Substitutions in an antibody Fv against a HicA family toxin

The starting design is an antibody Fv modelled against a bacterial HicA family toxin from a type II toxin-antitoxin system, sitting mainly on its helices and neighboring loops.

Target: MPKNIRELITVLEKAGFSNRGGKDSHRNFLHPSEAKVTISGKPGSDALKYQEKEVQSKIEEVKK

Starting design: VH: QVQLKESGPGLVQPSQTLSLTCTVSGFSLADYEVNWVRQATGRGLEWMGGVALFDVTLYNSALKSRLTITRDTSKSQVFLKMHSLQSEDTATYYCARVGYDSDGVRYGMDAWGQGTTVTVSS VL: DIQMTQSPASLSASLGETVTIECRASEDIRNKLAWYQQKPGKSPQLLIYNADNLETGVPSRFSGSGSGTQYSLKINSLQSEDVASYFCQHDGPVKTTFGGGTKLELK

Folding the sequences together gives this model.
């Protein structure tokens, strides 16, 4: 079941990432550990699988 | 049917560690955030913490130093461990699911367990 | 952390009356507010989410309103089954906070 872009934004915020802004619906998230991830798309839209995997990977990176 | 059920010891001694299990059915833990909320007798609700997507955990600042929340999605279980119990920790402990609409907007905690009462006494 | 102040702490009203419960946040919470009902001896149940949306199955005599730091739960035409404690909750993306609760009783 695909996640929504909003859900990915929410979980990044919960994991300590901050939205630094961006162009053209892009959101540049930064963590204090310097991990970065960019998420684009409308909040109510389904995320693409690569977006889900990238968010999951970055969250695992900062848990360490 | 969405269901959550808390289980664990009803009576514990001060300074011991509380271990509770929330067993869920009717939904996948991989898709939903589950929170722990407690309520002392005749008191209000206190959010303790929760586990969200990708095992991201968040805690109430007042409890963070002694509280750990984990989950096993394959067993449909969420766990709470809280160290250094004191009499103030006597409460009913609930687990609750956070609901979402099709646009990913949160409904709040739309399903709750029946609660389990924990008494901390010497 | 955001503080949620709920008033009144207790309320007595007669059948058929309209009652209002208030909830104030220490800062703008952008309508991320839920209301819960807890009947005696039962678990809490969601009534309203995002300030003014009724949860499925909640009677239309319940309504939510407000914005910014000030929010209200209104019960029109009070019924006996409405005897309960009511809690507001800031349902933030990172953390959440409950109000202190309002115990509603019949006169």
């Amino acid at each position: 079941m695909p996640k929504n872009i909003r859900e990915l934004i929410t979980v990044l915020e919960k994991a300590g990432f901050s939205n630094r802004g961006g162009k053209d619906s892009h959101r540049n998230f930064l963590h204090p550990s310097e991990a970065k991830v960019t998420i684009s798309g409308k909040p109510g839209s389904d995320a693409l699988k690569y977006q889900e995997k990238e968010v999951q990977s970055k969250i695992e990176e900062v848990k360490k | 049917q969405v269901q959550l059920k808390e289980s664990g010891p009803g009576l514990v001694q001060p300074s011991q560690t509380l271990s509770l299990t929330c067993t869920v059915s009717g939904f996948s833990l991989a898709d939903y955030e589950v929170n722990w909320v407690r309520q002392a007798t005749g008191r209000g609700l206190e959010w303790m913490g929760g586990v969200a997507l990708f095992d991201v955990t968040l805690y109430n600042s007042a409890l963070k130093s002694r509280l750990t929340i984990t989950r096993d999605t394959s067993k449909s279980q969420v766990f709470l461990k809280m160290h250094s119990l004191q009499s103030e920790d006597t409460a009913t402990y609930y687990c609750a699911r956070v609901g979402y609409d099709s646009d990913g907007v949160r409904y709040g905690m739309d399903a709750w367990g029946q609660g389990t009462t924990v008494t901390v006494s010497s | 952390d955001i503080q949620m102040t709920q008033s009144p702490a207790s309320l007595s009203a007669s059948l058929g009356e309209t009652v209002t419960i208030e909830c104030r946040a220490s800062e703008d919470i952008r309508n991320k507010l839920a209301w819960y009902q807890q009947k005696p001896g039962k678990s809490p149940q969601l009534l309203i989410y995002n300030a003014d949306n009724l949860e499925t199955g909640v009677p239309s005599r319940f309504s939510g309103s407000g914005s910014g730091t000030q929010y209200s739960l209104k019960i029109n035409s009070l019924q006996s089954e409405d005897v309960a404690s009511y809690f507001c909750q800031h349902d933030g993306p990172v953390k959440t906070t409950f109000g202190g609760g309002t115990k509603l009783e019949l006169k």

H: and L: mark heavy- and light-chain residues, numbered sequentially along each chain; residues without a prefix belong to the target. All structures and outcomes here come from computation, and no affinity has been measured.

In CDR-H2, H:L53, H:F54 and H:V56 meet around V11, with H:F54 also lying against L8, V55, Q56 and I59. In CDR-H1, H:D31 and H:E33 form salt bridges with K3 and K14. CDR-H3 runs past N4 and R6, while CDR-L3 reaches E13 and K14. Each variant is made from and compared with the incumbent, the best design so far.

1. Problem: What does H:L53Y do in CDR-H2? Solution: The predicted effect is negative. Leucine packs against K3 and V11, whereas the tyrosine variant cannot be placed reliably on the target. A broad ring may fit this spot less well than a compact aliphatic side chain. Leucine stays.

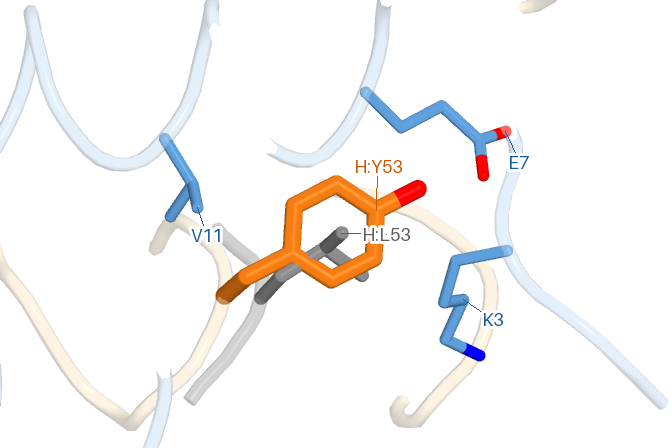
H:L53Y is overlaid on the earlier pose near K3, E7 and V11, with the old side chain gray, the new one orange and target residues blue. Dashes in these pictures mark polar contacts in a single prediction; a bond that most other predictions lack is treated as absent in the text.

2. Problem: How does L:P93I in CDR-L3 fare? Solution: Computed binding goes up. Proline offers a backbone hydrogen bond to K14; isoleucine keeps it and also packs against E13 and K14, plausibly using the nonpolar stems of these charged residues. Elsewhere, H:Y100 gains a hydrogen bond to E7 and H:D103 meets G44, while L:V94 loses its packing on E13. This variant becomes the incumbent.

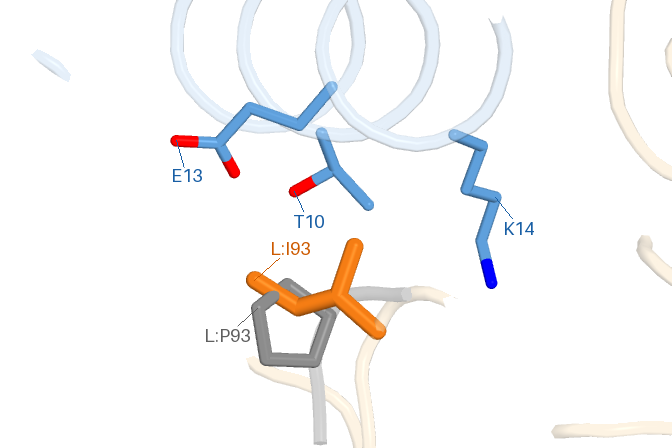
L:P93I is shown with T10, E13 and K14.

3. Problem: What follows from combining H:F54Y, H:D103Y and L:I93R? Solution: The variant ranks far worse and has no dependable pose. The substitutions add a hydroxyl to the ring in the largely hydrophobic V11 patch, put bulk where H:D103 makes backbone hydrogen bonds to N4 and R6, and bring a positive charge near K14. Any of these could be responsible, and none is kept.

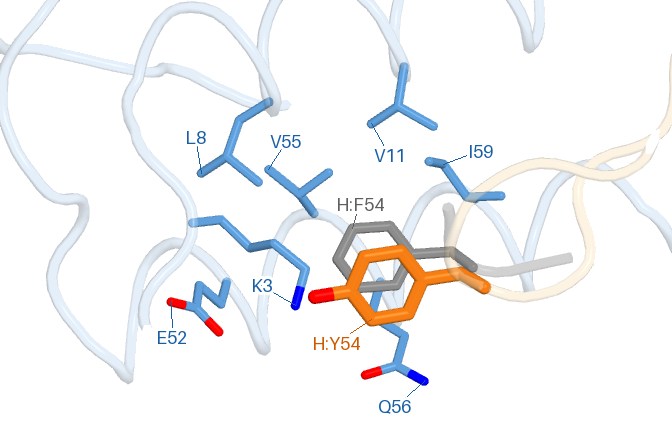
H:F54Y is overlaid on the earlier pose among K3, L8, V11, E52, V55, Q56 and I59.

4. Problem: How does H:L53Q compare with the incumbent? Solution: It is computed to be strongly unfavorable. Leucine's packing on K3 and V11 gives way to an uncertain pose. Glutamine is similar in size but polar, which suggests that hydrophobic character matters beside V11. The incumbent stands.

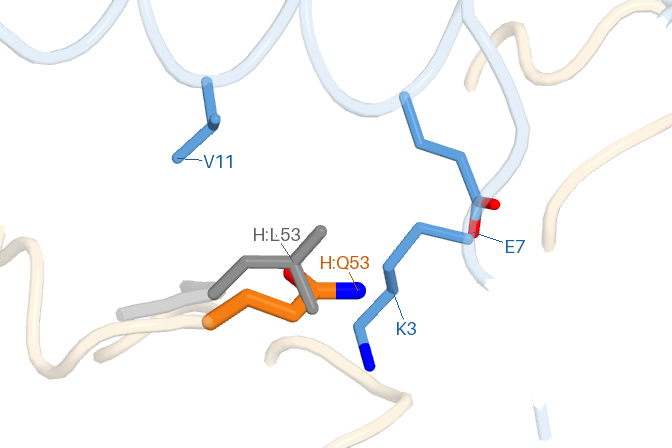
H:L53Q is overlaid on the earlier pose beside K3, E7 and V11.

5. Problem: What happens with H:V105D and H:R106E in CDR-H3, plus L:R30N in CDR-L1? Solution: The predicted effect is positive. Aspartate retains valine's packing on R6 and adds a salt bridge to it. Glutamate replaces an arginine uncomfortably close to the like charge of K14 and forms a salt bridge instead. Neither residue at L:30 makes steady contact. H:A52 loses its packing on K14, and H:Y100 its packing and hydrogen bond with E7. Charge matching probably outweighs these losses, though no substitution is isolated. All three carry forward.

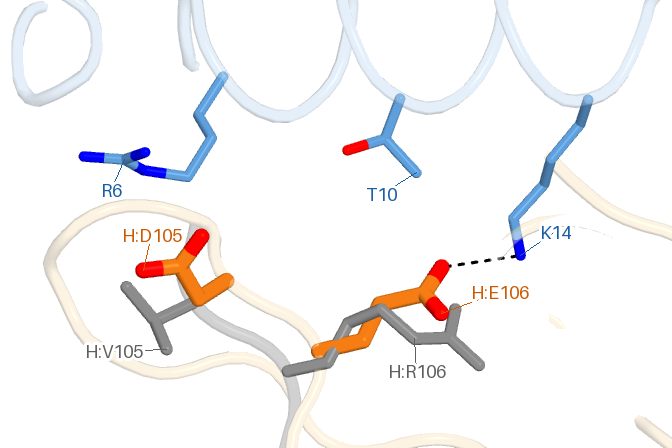
H:R106E and H:V105D appear with R6, T10 and K14.

6. Problem: What is the effect of H:Y100K in CDR-H3? Solution: Computed binding rises. Tyrosine by now only grazes E7, while lysine packs against it and forms a salt bridge. H:D103 also regains its backbone hydrogen bond to N4 and its contact with G44. A flexible positive side chain seems well suited to this acidic spot among basic neighbors. The lysine is kept.

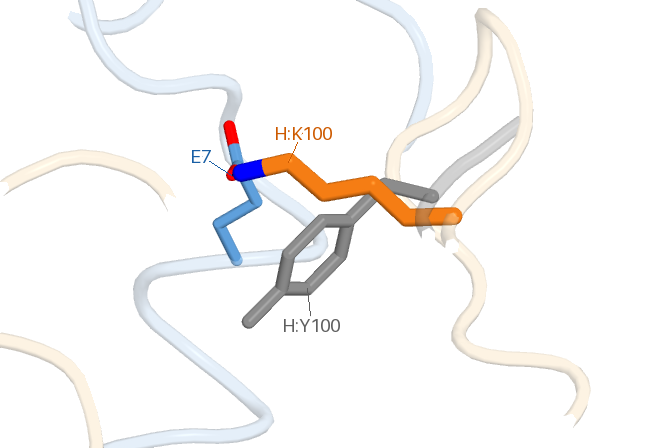
H:Y100K is shown beside E7.

7. Problem: Where does L:K95T in CDR-L3 rank? Solution: It ranks about level with the incumbent. Neither lysine nor threonine touches the target consistently, which may explain why removing the charge matters little. Lysine remains.

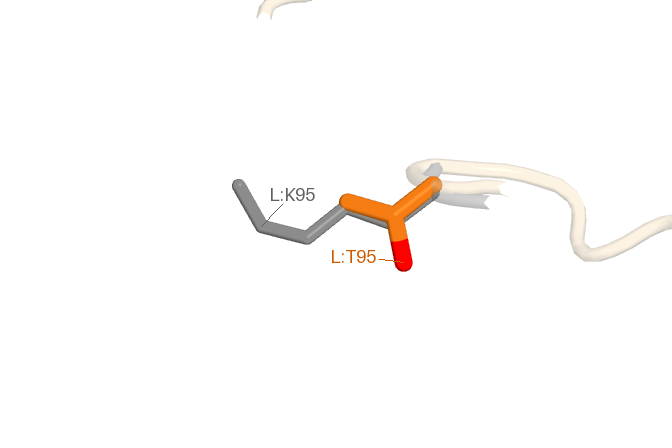
L:K95T is shown with no target residue close enough to draw.

8. Problem: How do H:L53I, L:N53T, L:D91L and L:T96S fare together? Solution: The combination is computed to be favorable. Isoleucine packs on K3 and V11 just as leucine does, and the light-chain positions, in CDR-L2 and CDR-L3, lack steady target contacts before and after. H:D103 recovers a backbone hydrogen bond to R6 but leaves G44. These contacts do not clearly explain the gain. All four substitutions enter the incumbent.

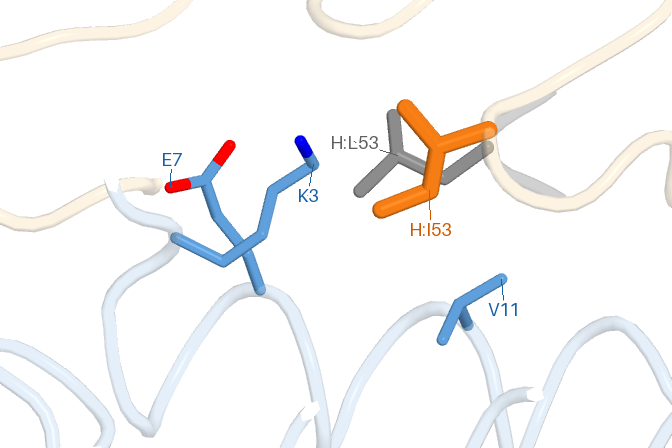
H:L53I is shown with K3, E7 and V11.

9. Problem: What comes of H:I53K, H:L58I and H:G104D? Solution: Computed binding drops sharply, and no trustworthy pose emerges. Lysine brings charge to the position packed against K3 and V11, isoleucine reshapes the side chain resting on K14, and aspartate adds bulk and charge where glycine skims N4, R6 and E7. Repulsion from K3 or crowding in CDR-H3 is plausible, but the causes cannot be separated. The incumbent holds.

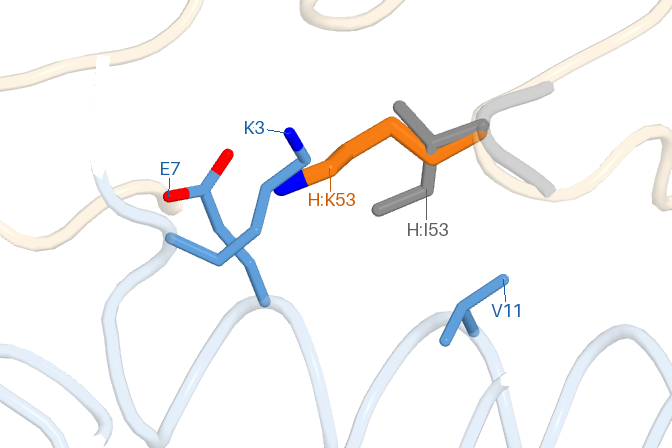
H:I53K is overlaid on the earlier pose near K3, E7 and V11.

10. Problem: How does H:D105E compare? Solution: The predicted effect is neutral. Both acids pack on R6 and form a salt bridge with it, so the flexible arginine apparently accommodates either length. Aspartate stays.

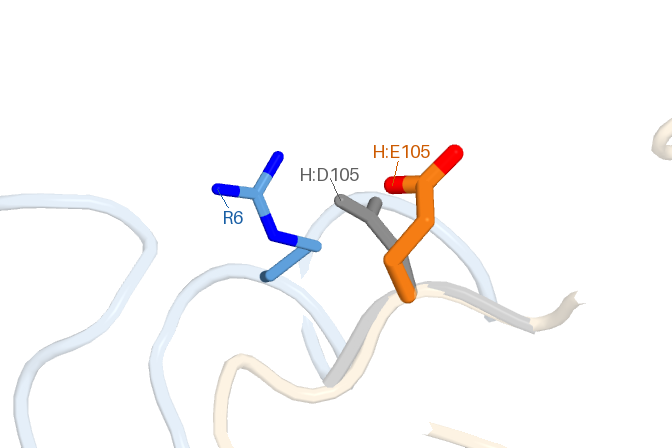
H:D105E is shown beside R6.

11. Problem: What does H:D103E do? Solution: Computed binding is essentially unchanged. The hydrogen bonds to N4 and R6 persist, and because they involve backbone, they may be insensitive to a slightly longer side chain. The incumbent keeps aspartate.

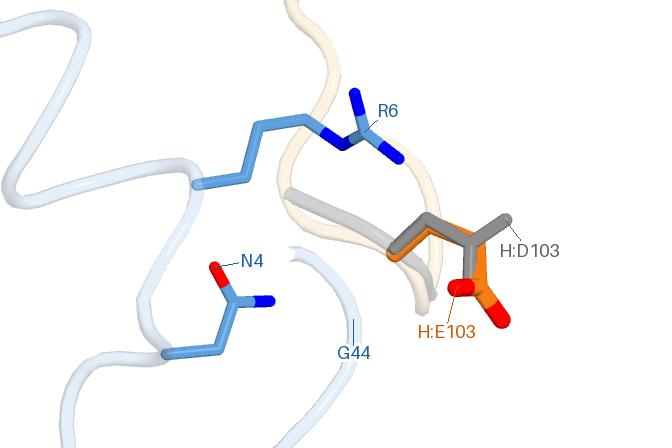
H:D103E appears with N4, R6 and G44.

12. Problem: What results from H:F54Q, H:D55Q, H:G104N and L:I93K? Solution: The predicted effect is strongly negative, with the pose left unresolved. The variant removes the ring covering the V11 patch, neutralizes H:D55, which has a backbone hydrogen bond to K63, enlarges the CDR-H3 glycine, and puts lysine where isoleucine packs on E13 and K14. Losing the ring is a reasonable suspect, but it is not tested alone. Nothing carries forward.

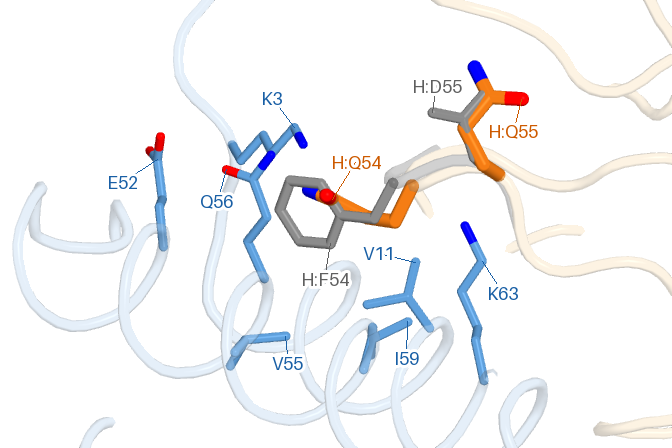
H:F54Q and H:D55Q are shown with K3, V11, E52, V55, Q56, I59 and K63.

13. Problem: How does the set H:A52L, H:G104D, L:T53N and L:I93R rank? Solution: It ranks much worse, and its placement is uncertain. H:A52 only brushes K14 and H:G104 lies close to N4, R6 and E7, so larger residues may lack room. L:T53 has no steady contact to lose, while arginine at L:93 could repel K14. Changes at H:104 and L:93 recur in low-ranking variants, though always with other substitutions. The incumbent remains.

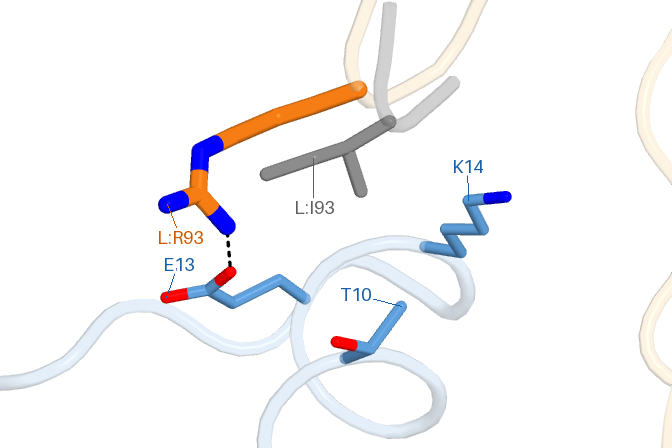
L:I93R is shown with T10, E13 and K14.

14. Problem: What do H:E33M, H:I53L and L:V94M do together? Solution: They are computed to be highly unfavorable, and the Fv shifts to another part of the target. H:33 trades its K14 salt bridge for a glancing contact with R20, and H:53 leaves K3 and V11 to graze S18. L:94, previously just brushing E13 and K14, packs on target residue L30, and H:D103 loses its hydrogen bond to R6. Since earlier incumbents accommodate leucine at H:53, the lost salt bridge or the longer L:94 side chain is a likelier cause. The set is dropped.

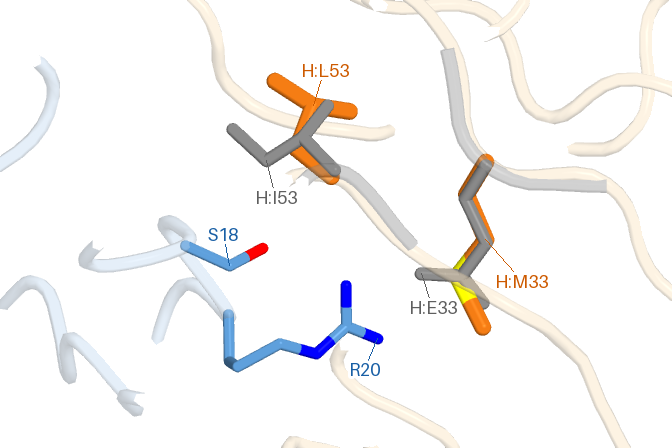
H:I53L and H:E33M appear near S18 and R20, with the old binder overlaid on the new pose.

15. Problem: What is the effect of H:I53E? Solution: Computed binding goes down. Glutamate still packs on K3, but loses isoleucine's contact with V11 and sits near the like charge of E7. Lost hydrophobic packing and repulsion probably both contribute. Isoleucine stays.

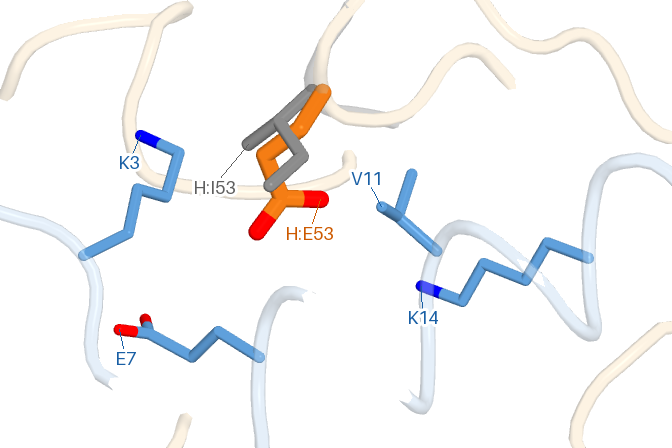
H:I53E is shown with K3, E7, V11 and K14.

The overall best is variant 8, which ranks far better than the start and has a confidently predicted interface. It carries H:L53I, H:Y100K, H:V105D, H:R106E, L:R30N, L:N53T, L:D91L, L:P93I and L:T96S.

Final design: VH: QVQLKESGPGLVQPSQTLSLTCTVSGFSLADYEVNWVRQATGRGLEWMGGVAIFDVTLYNSALKSRLTITRDTSKSQVFLKMHSLQSEDTATYYCARVGKDSDGDEYGMDAWGQGTTVTVSS VL: DIQMTQSPASLSASLGETVTIECRASEDINNKLAWYQQKPGKSPQLLIYNADTLETGVPSRFSGSGSGTQYSLKINSLQSEDVASYFCQHLGIVKSTFGGGTKLELK

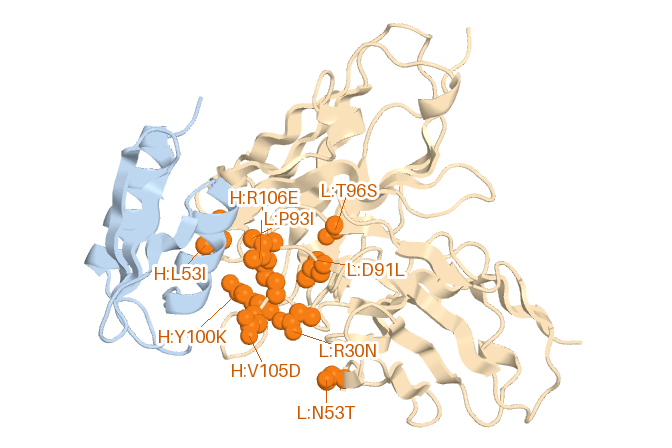
The whole final complex shows the target in pale blue, the binder in pale orange and side chains that differ from the start as orange spheres.

The predictions favor a hydrophobic center ringed by matched charges. Leucine or isoleucine at H:53, together with H:F54 and H:V56, covers the patch around V11, while L:I93 and H:L58 pack along K14. Acids at H:31, H:33 and H:106 pair with K3 and K14, either acid at H:105 pairs with R6, and lysine at H:100 meets E7. H:103 keeps its backbone hydrogen bonds with either aspartate or glutamate.

The predictions disfavor polar, charged or bulky aromatic replacements at H:53. On weaker evidence from combined substitutions, they also argue against positive charge near K14, replacing H:F54 or H:E33, and enlarging H:G104.